User: The target is a STAS domain-containing protein from Bacteroidales: MRIIRMRRVPFIDSTGIHNLTNLCRRSQKEKITVILSGVNPKVHATLVQADFYTLLGEENICPHINVALERAKEILEKKKVRKSSAKH

My starting antibody Fv is: VH: QVQLVQSGAEVKKPGASVKLSCKASGYNSLNYYIHWVRQAPGQSLEWLGWIKFSSGVTQYSQKFQDRVTITRDTSARTSYMELSSLRSGDTAVYFCAREDLNVDTRALDYWGKGTLVTVSS VL: DIQMTQSPDSLAVSLGERATINCKSSQSLLDKNEEDSVLAWYQQKPGQPPKVLIYWASTRMSGVPDRFSASGSGTDFTLTISSLQAADVAVYYCHQSLSSPTTFGQGTKVEIK

Predicted starting complex, target first:
């Protein structure tokens, strides 16, 4: 589980997008879910153009840390339910 | 283009209920709150509650929690607000408004045009 | 509940002059986790719904003219229109989203003198 706080990121350029995309893809290979927090409208527009809804899922692009923490809790609860069912 | 289309004006008698609708269009995400906010003639804005459109989870103003129910239909992209036990003080324009949950504004970025509800004997 | 109080209730300003609207909250609007104040400003013209101008106390929404600016932190906030135009005749509301219930100021009516 990785929460990236973007509150202090006023804009993101092509180098930033490349680096963030690579981080997200490495994390997915390692089965680490990435959640973005505090994305301003300008950065959000750039992420949409870079296909981050497909890369991360819209539910993992959060407005602020409290929503990101609730999303993290949901992911952890789903893992517990799946593990319980699989022991069957 | 994002639009919130609200249902038409209603005239009700005291003691009745009203159910208003708010249809979202031009936006494919379900990741938003729909807020319901009313404005009595010549008065400020008063918040009633919100619904998280993706989950159906609600939060209500304590003032209205006994009389208000907010629901949604995800396939119709429509939120509903029902206010029961109407009284003359409930006469107001009722707005729906969106808070986008993918961006950090904590603001209501799109509003419906409002629905006038008149409560008179 | 956090009470939001605006001043003045109404304001008449000549075209091209500065309009200043104040907003005060009964409690700090600072979100300690984000280190910024959760306050927005809305414009409402007659017969229309409100339109958001400012979020996070000072950040303009896209498409809002540069003559609108805002400042403040904690409990004291200001919206400024640097050069009033006819299109700016409206009621302006401040709005807090820090705690439930979210609340609005009583509004400030801005008119041309």
């Amino acid at each position: 589980m990785r929460i990236i706080r973007m509150r202090r990121v006023p804009f993101i350029d092509s180098t930033g997008i490349h680096n963030l995309t690579n981080l997200c893809r490495r994390s997915q290979k390692e089965k680490i879910t990435v959640i973005l927090s505090g994305v301003n409208p300008k950065v959000h527009a750039t992420l949409v153009q870079a296909d981050f809804y497909t890369l991360l899922g819209e539910e993992n692009i959060c407005p602020h840390i409290n929503v990101a923490l609730e999303r993290a809790k949901e992911i952890l609860e789903k893992k517990k339910v799946r593990k319980s069912s699989a022991k069957h | 283009q994002v639009q919130l289309v609200q249902s038409g004006a209603e005239v009700k008698k005291p003691g009745a209920s009203v159910k208003l609708s708010c249809k979202a269009s031009g936006y494919n995400s379900l990741n938003y709150y729909i807020h319901w906010v009313r404005q009595a003639p010549g008065q400020s804005l008063e918040w009633l509650g919100w619904i998280k459109f993706s989950s159906g989870v609600t939060q209500y103003s304590q003032k209205f929690q006994d009389r208000v129910t907010i629901t949604r239909d995800t396939s119709a992209r429509t939120s509903y607000m029902e206010l029961s036990s109407l009284r003359s003080g409930d006469t107001a324009v009722y707005f729906c408004a969106r808070e986008d949950l993918n961006v950090d504004t904590r603001a209501l970025d799109y509003w419906g045009k409002g629905t006038l509800v008149t409560v008179s004997s | 509940d956090i009470q939001m109080t605006q001043s003045p209730d109404s304001l008449a300003v000549s075209l091209g002059e500065r309009a200043t609207i104040n907003c005060k909250s009964s409690q700090s609007l600072l979100d300690k986790n984000e280190e910024d104040s959760v306050l927005a400003w809305y414009q409402q013209k007659p017969g229309q719904p409100p339109k958001v101008l400012i979020y996070w106390a000072s950040t303009r929404m896209s498409g809002v003219p540069d003559r609108f600016s805002a400042s403040g932190s904690g409990t004291d906030f200001t919206l400024t229109i640097s050069s009033l135009q006819a299109a700016d005749v409206a009621v302006y509301y401040c709005h807090q989203s820090l705690s439930s219930p979210t609340t609005f100021g009583q509004g400030t009516k801005v008119e041309i003198k």

Where is the site?

Advisor: It spans a basic patch at target Arg5, Arg7 and Arg8, plus loops and helices around His44, Tyr53, Glu58 and Ile65. Numbering is sequential along each chain. All structures and binding outcomes here are computed, not measured.

User: Give me a call on heavy-chain Asn102→Tyr + Thr105→Arg: keep, cut, or indifferent?

Advisor: Cut; predicted binding worsens sharply. In the parent, the best design so far, these CDR-H3 residues meet target His44, Tyr53, Glu58, Ile61 and Pro41. The mutant has no reliable placement. Larger side chains may crowd the site, but neither mutation can be blamed alone.

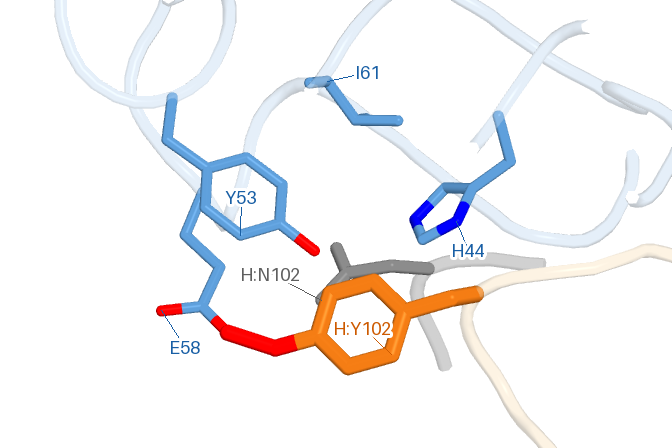
Heavy-chain Asn102→Tyr, old side chain gray and new orange, with target His44, Tyr53, Glu58 and Ile61 in blue. Here and below, any dashes link polar atoms that lie close in one sampled model; the text counts only contacts that most of the models share.

User: After heavy-chain Arg106→Trp, does binding go down?

Advisor: Yes, it is predicted to fall. Either CDR-H3 side chain rests against target His64, but light-chain Glu34 loses its salt bridge to target Arg7, so the cost may be indirect.

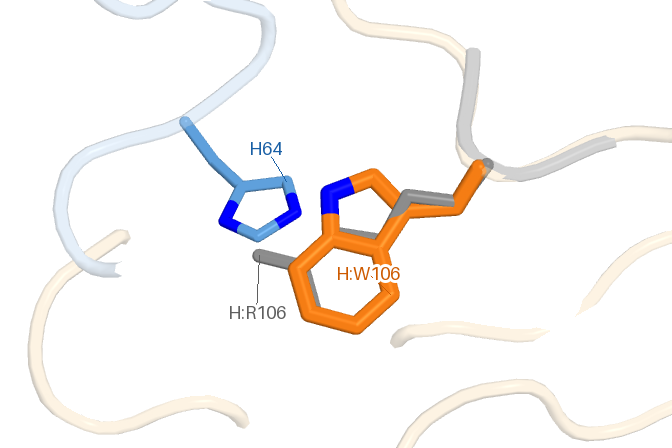
Heavy-chain Arg106→Trp beside target His64.

User: If heavy-chain Val103→Ile is the only difference from the parent, does binding stay the same?

Advisor: Yes, predicted binding is about level. Isoleucine keeps this CDR-H3 position against target His44 and also reaches Pro41, with no evident benefit. Valine stays.

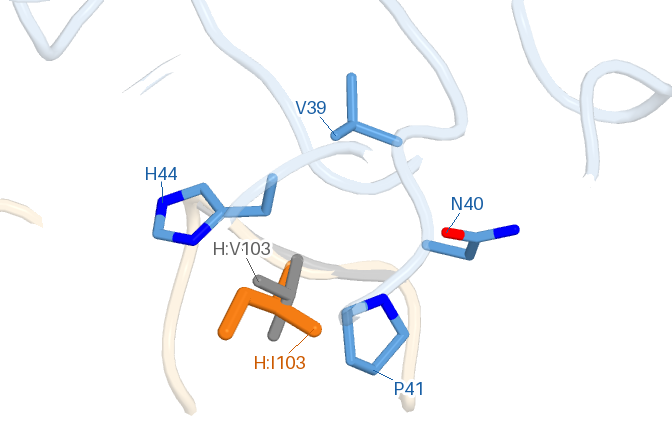
Heavy-chain Val103→Ile with target Pro41 and His44.

User: Keep, cut, or indifferent on heavy-chain Asn31→Arg + Arg106→Gln?

Advisor: Cut; modelled binding is far worse, with no dependable complex. The parent's Asn31, in CDR-H1, lies against target Glu58 and hydrogen-bonds to it through the backbone, while Arg106 meets target His64. The two effects cannot be separated.

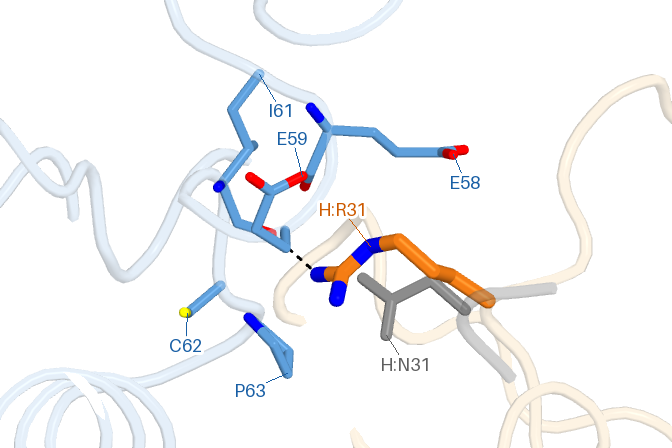
Heavy-chain Asn31→Arg near target Glu58, Glu59 and Ile61.

User: Does light-chain Glu34→Phe lower binding?

Advisor: Yes, steeply in the prediction, and the docking becomes uncertain. This CDR-L1 glutamate forms salt bridges with target Arg5 and Arg7 and a hydrogen bond to the Ile65 backbone. A phenyl ring can supply none of these, which probably explains the loss.

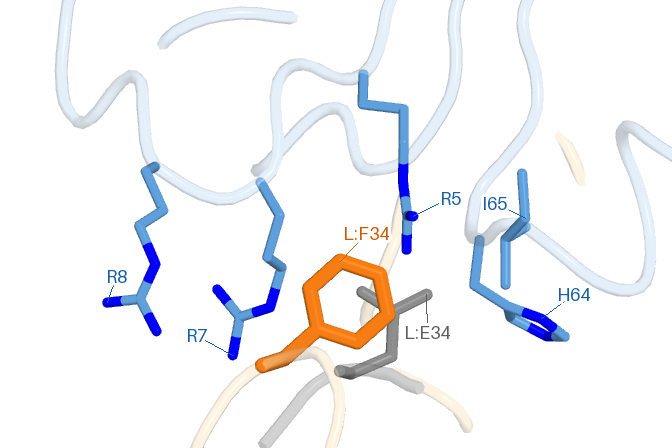
Light-chain Glu34→Phe with target Arg5, Arg7 and Ile65.

User: With only heavy-chain Val103→Ser, is binding unchanged?

Advisor: No, computed binding decreases greatly, and no convincing complex emerges. Valine and isoleucine both offer target His44 a branched, nonpolar surface that small, polar serine presumably cannot replace.

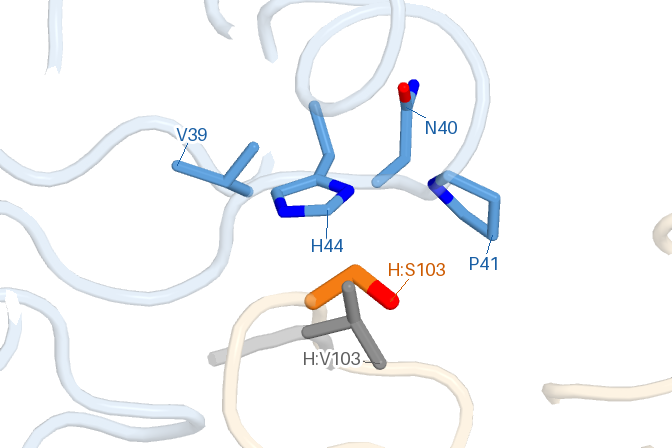
Heavy-chain Val103→Ser near target Asn40, Pro41 and His44.

User: What is the call on light-chain Asn33→Leu + Asp36→Gly?

Advisor: Keep; predicted binding improves, making this CDR-L1 mutant the parent. Leucine gives up a hydrogen bond to target Asn66 but retains the backbone bond to Arg5 and the contact with Ile65, which may prefer a nonpolar neighbor. Target Arg7 loses its salt bridges to light-chain Asp36 and heavy-chain Asp104, but gains a backbone hydrogen bond from light-chain Glu34. The credit belongs to the pair.

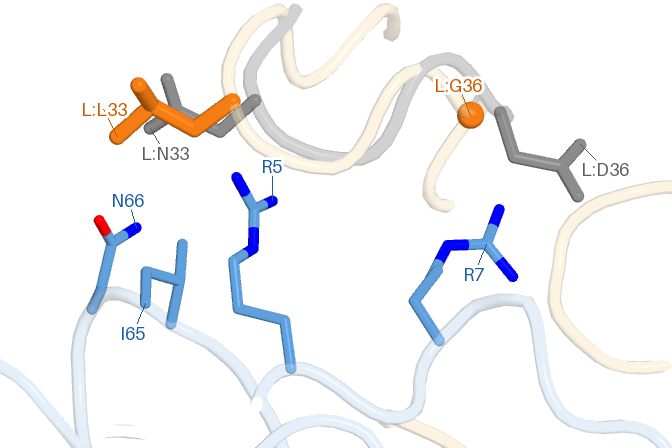
Light-chain Asn33→Leu + Asp36→Gly with target Arg5, Arg7, Ile65 and Asn66.

User: Does binding fall after heavy-chain Asn102→Pro?

Advisor: Yes, a large fall is predicted, with no trustworthy placement. Asparagine hydrogen-bonds to target Tyr53 and the backbones of Glu58 and Ile61. Proline lacks a polar side chain and may also distort CDR-H3.

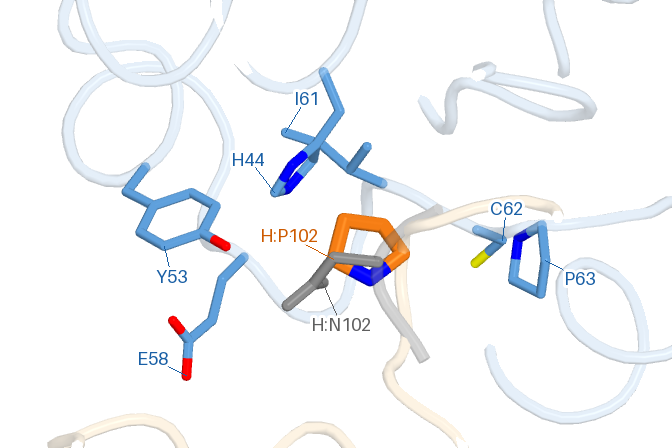
Heavy-chain Asn102→Pro among target Tyr53, Glu58 and Ile61.

User: If light-chain Leu33→Ile is the sole change, does binding hold steady?

Advisor: Yes, it is expected to stay about the same. Both isomers touch target Ile65 and make the backbone bond to Arg5. The parent keeps leucine.

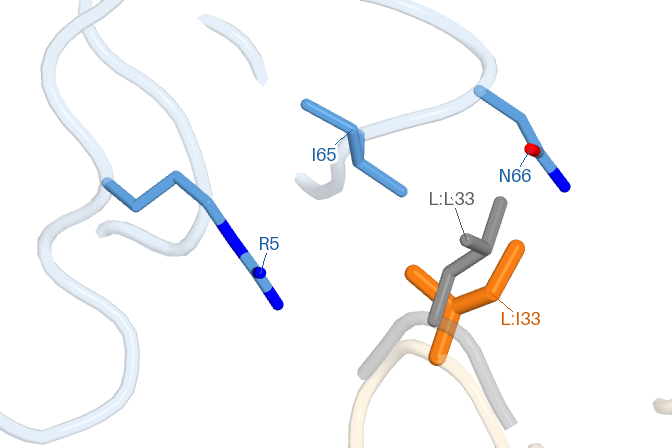
Light-chain Leu33→Ile beside target Arg5, Ile65 and Asn66.

User: Heavy-chain Asp104→Tyr + light-chain Leu33→Met: keep, cut, or indifferent?

Advisor: Cut; predicted binding worsens greatly, and the antibody shifts. Asp104, in CDR-H3, sits against target Gly38 and Pro63 and pairs backbones with Val39. Tyrosine keeps Pro63 but otherwise meets His64, Asn66 and Val67. Methionine retains target Ile65 but loses the Arg5 bond, and heavy-chain Asn102 loses its bonds to the target backbone. New contacts with target Glu59 and Glu74 apparently cannot compensate. Either mutation could be responsible.

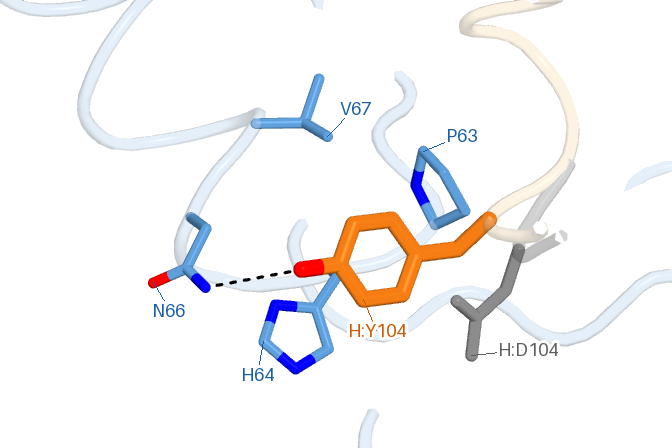
Heavy-chain Asp104→Tyr with target Pro63, His64, Asn66 and Val67, the parent overlaid on the new pose.

User: After heavy-chain Ser29→Arg, does binding go down?

Advisor: No, predicted binding goes up, and this becomes the parent. Serine's hydrogen bond to target Glu58 gives way to arginine lying against Tyr53 and Glu58, while its CDR-H1 neighbor Leu30 gains a backbone bond to Glu58. The longer reach probably helps.

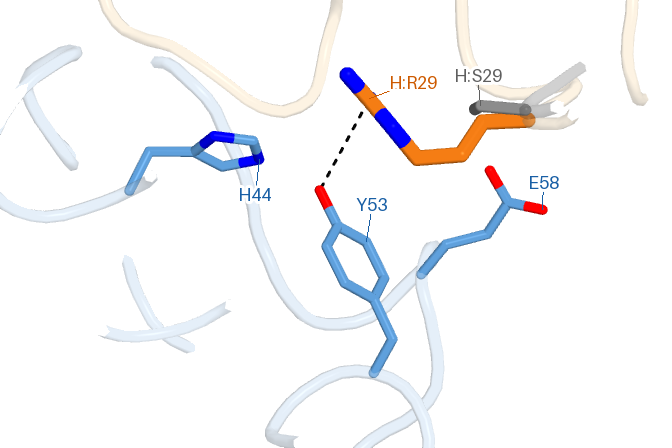
Heavy-chain Ser29→Arg with target His44, Tyr53 and Glu58.

User: Does heavy-chain Asp100→His alone leave binding the same?

Advisor: No, computed binding increases, so histidine carries forward. In CDR-H3, aspartate only grazes target Pro63, and histidine only brushes His44 and Tyr53. Heavy-chain Leu101 also loses contact with target Pro63. These contacts do not explain the gain.

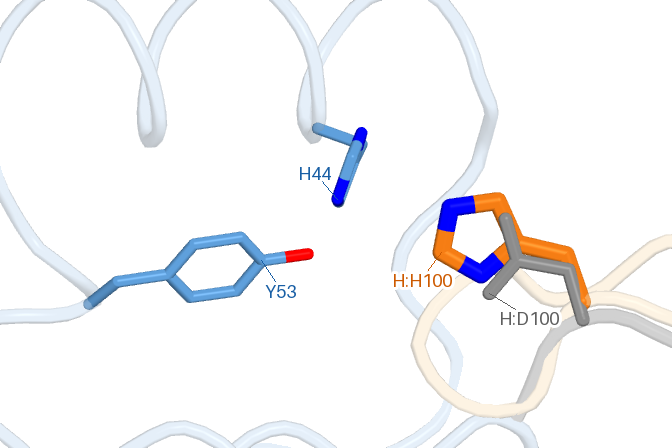
Heavy-chain Asp100→His near target His44 and Tyr53.

User: Your call on heavy-chain Asn102→Asp?

Advisor: Keep; modelled binding improves, giving a new parent. Asparagine's hydrogen bonds are replaced by close contact with target His44 and Ile61. Nearby, heavy-chain Tyr27 hydrogen-bonds to target His44, heavy-chain His100 settles against it, and heavy-chain Asn31 bonds to the target's Ile61 backbone. A similarly sized, charged residue may let its neighbors fit better.

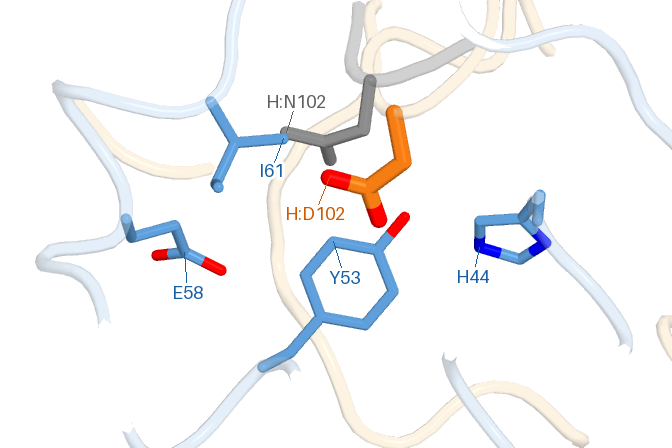
Heavy-chain Asn102→Asp among target His44, Tyr53, Glu58 and Ile61.

User: Does binding drop with heavy-chain Arg29→Ser?

Advisor: Yes, a steep drop is predicted, leaving the complex unresolved. Removing arginine's contact with target Tyr53 may contribute. Earlier parents dock with serine here, though, so its effect seems to depend on the intervening CDR-H3 mutations.

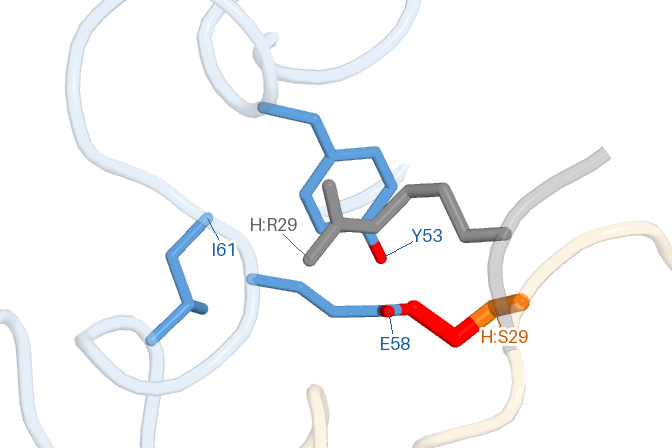
Heavy-chain Arg29→Ser with target Tyr53, Glu58 and Ile61.

User: If only light-chain Glu34→Thr differs, is binding the same?

Advisor: No, predicted binding decreases sharply, and the placement is unreliable. The parent's glutamate bridges target Arg5 and Arg7 while nestling against His64 and Ile65. Threonine is polar but short and neutral, so together with phenylalanine it suggests a need for charge and reach.

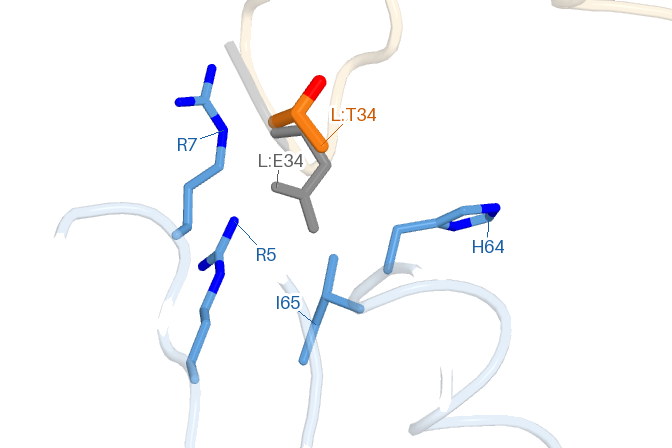
Light-chain Glu34→Thr overlaid on the parent's pose, with target Arg5, Arg7, His64 and Ile65.

User: Keep, cut, or indifferent for heavy-chain Val103→Pro?

Advisor: Cut; expected binding is much weaker, without a credible docking. Valine touches target Asn40 and His44. Proline is also nonpolar, but its ring may impose the wrong loop shape.

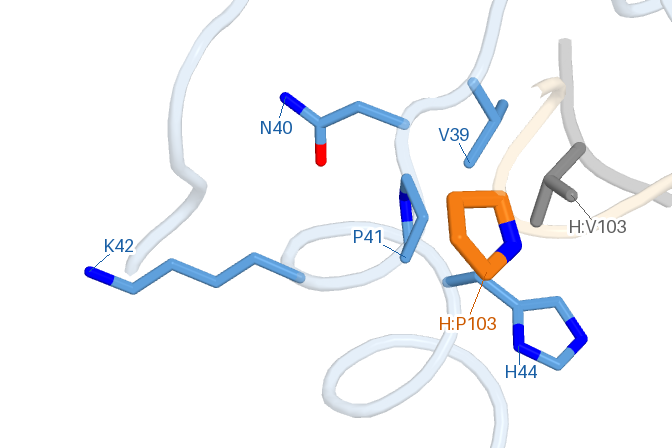
Heavy-chain Val103→Pro overlaid on the parent's pose, with target Asn40, Pro41 and His44.

User: Which design is best overall?

Advisor: The one with heavy-chain Ser29→Arg + Asp100→His + Asn102→Asp and light-chain Asn33→Leu + Asp36→Gly. Its interface is confidently modelled, and its predicted binding is far better than at the start.

Its sequence is: VH: QVQLVQSGAEVKKPGASVKLSCKASGYNRLNYYIHWVRQAPGQSLEWLGWIKFSSGVTQYSQKFQDRVTITRDTSARTSYMELSSLRSGDTAVYFCAREHLDVDTRALDYWGKGTLVTVSS VL: DIQMTQSPDSLAVSLGERATINCKSSQSLLDKLEEGSVLAWYQQKPGQPPKVLIYWASTRMSGVPDRFSASGSGTDFTLTISSLQAADVAVYYCHQSLSSPTTFGQGTKVEIK

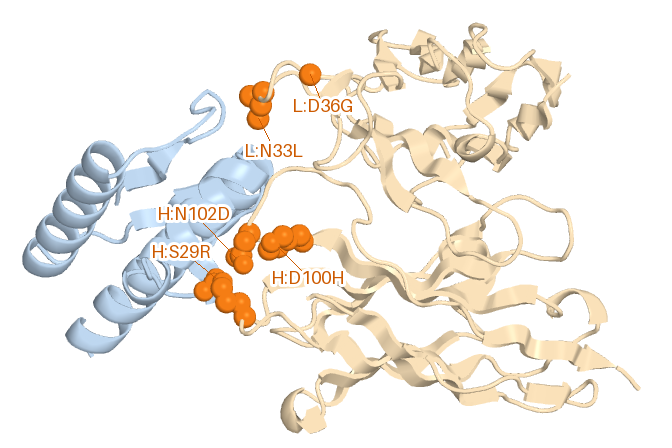
The whole final complex, target pale blue and binder pale orange, with side chains changed from the start as orange spheres.

User: What does this target want from a binder?

Advisor: At the basic patch, the predictions favor light-chain Glu34 reaching target Arg5 and Arg7. Beside it, they favor leucine or isoleucine at light-chain position 33, against target Ile65, together with Gly36.

Around target His44, they favor heavy-chain His100, a compact acidic Asp102, and a branched nonpolar valine or isoleucine at 103. The long heavy-chain Arg29 reaches target Tyr53, while heavy-chain Asp104 pairs backbones with target Val39.

They disfavor proline at heavy-chain 102 or 103, serine at 103, a return to serine at 29, tryptophan at 106, and neutral replacements such as phenylalanine or threonine for light-chain Glu34. Tyrosine at heavy-chain 102 or 104 also looks risky, though each appears only alongside another mutation.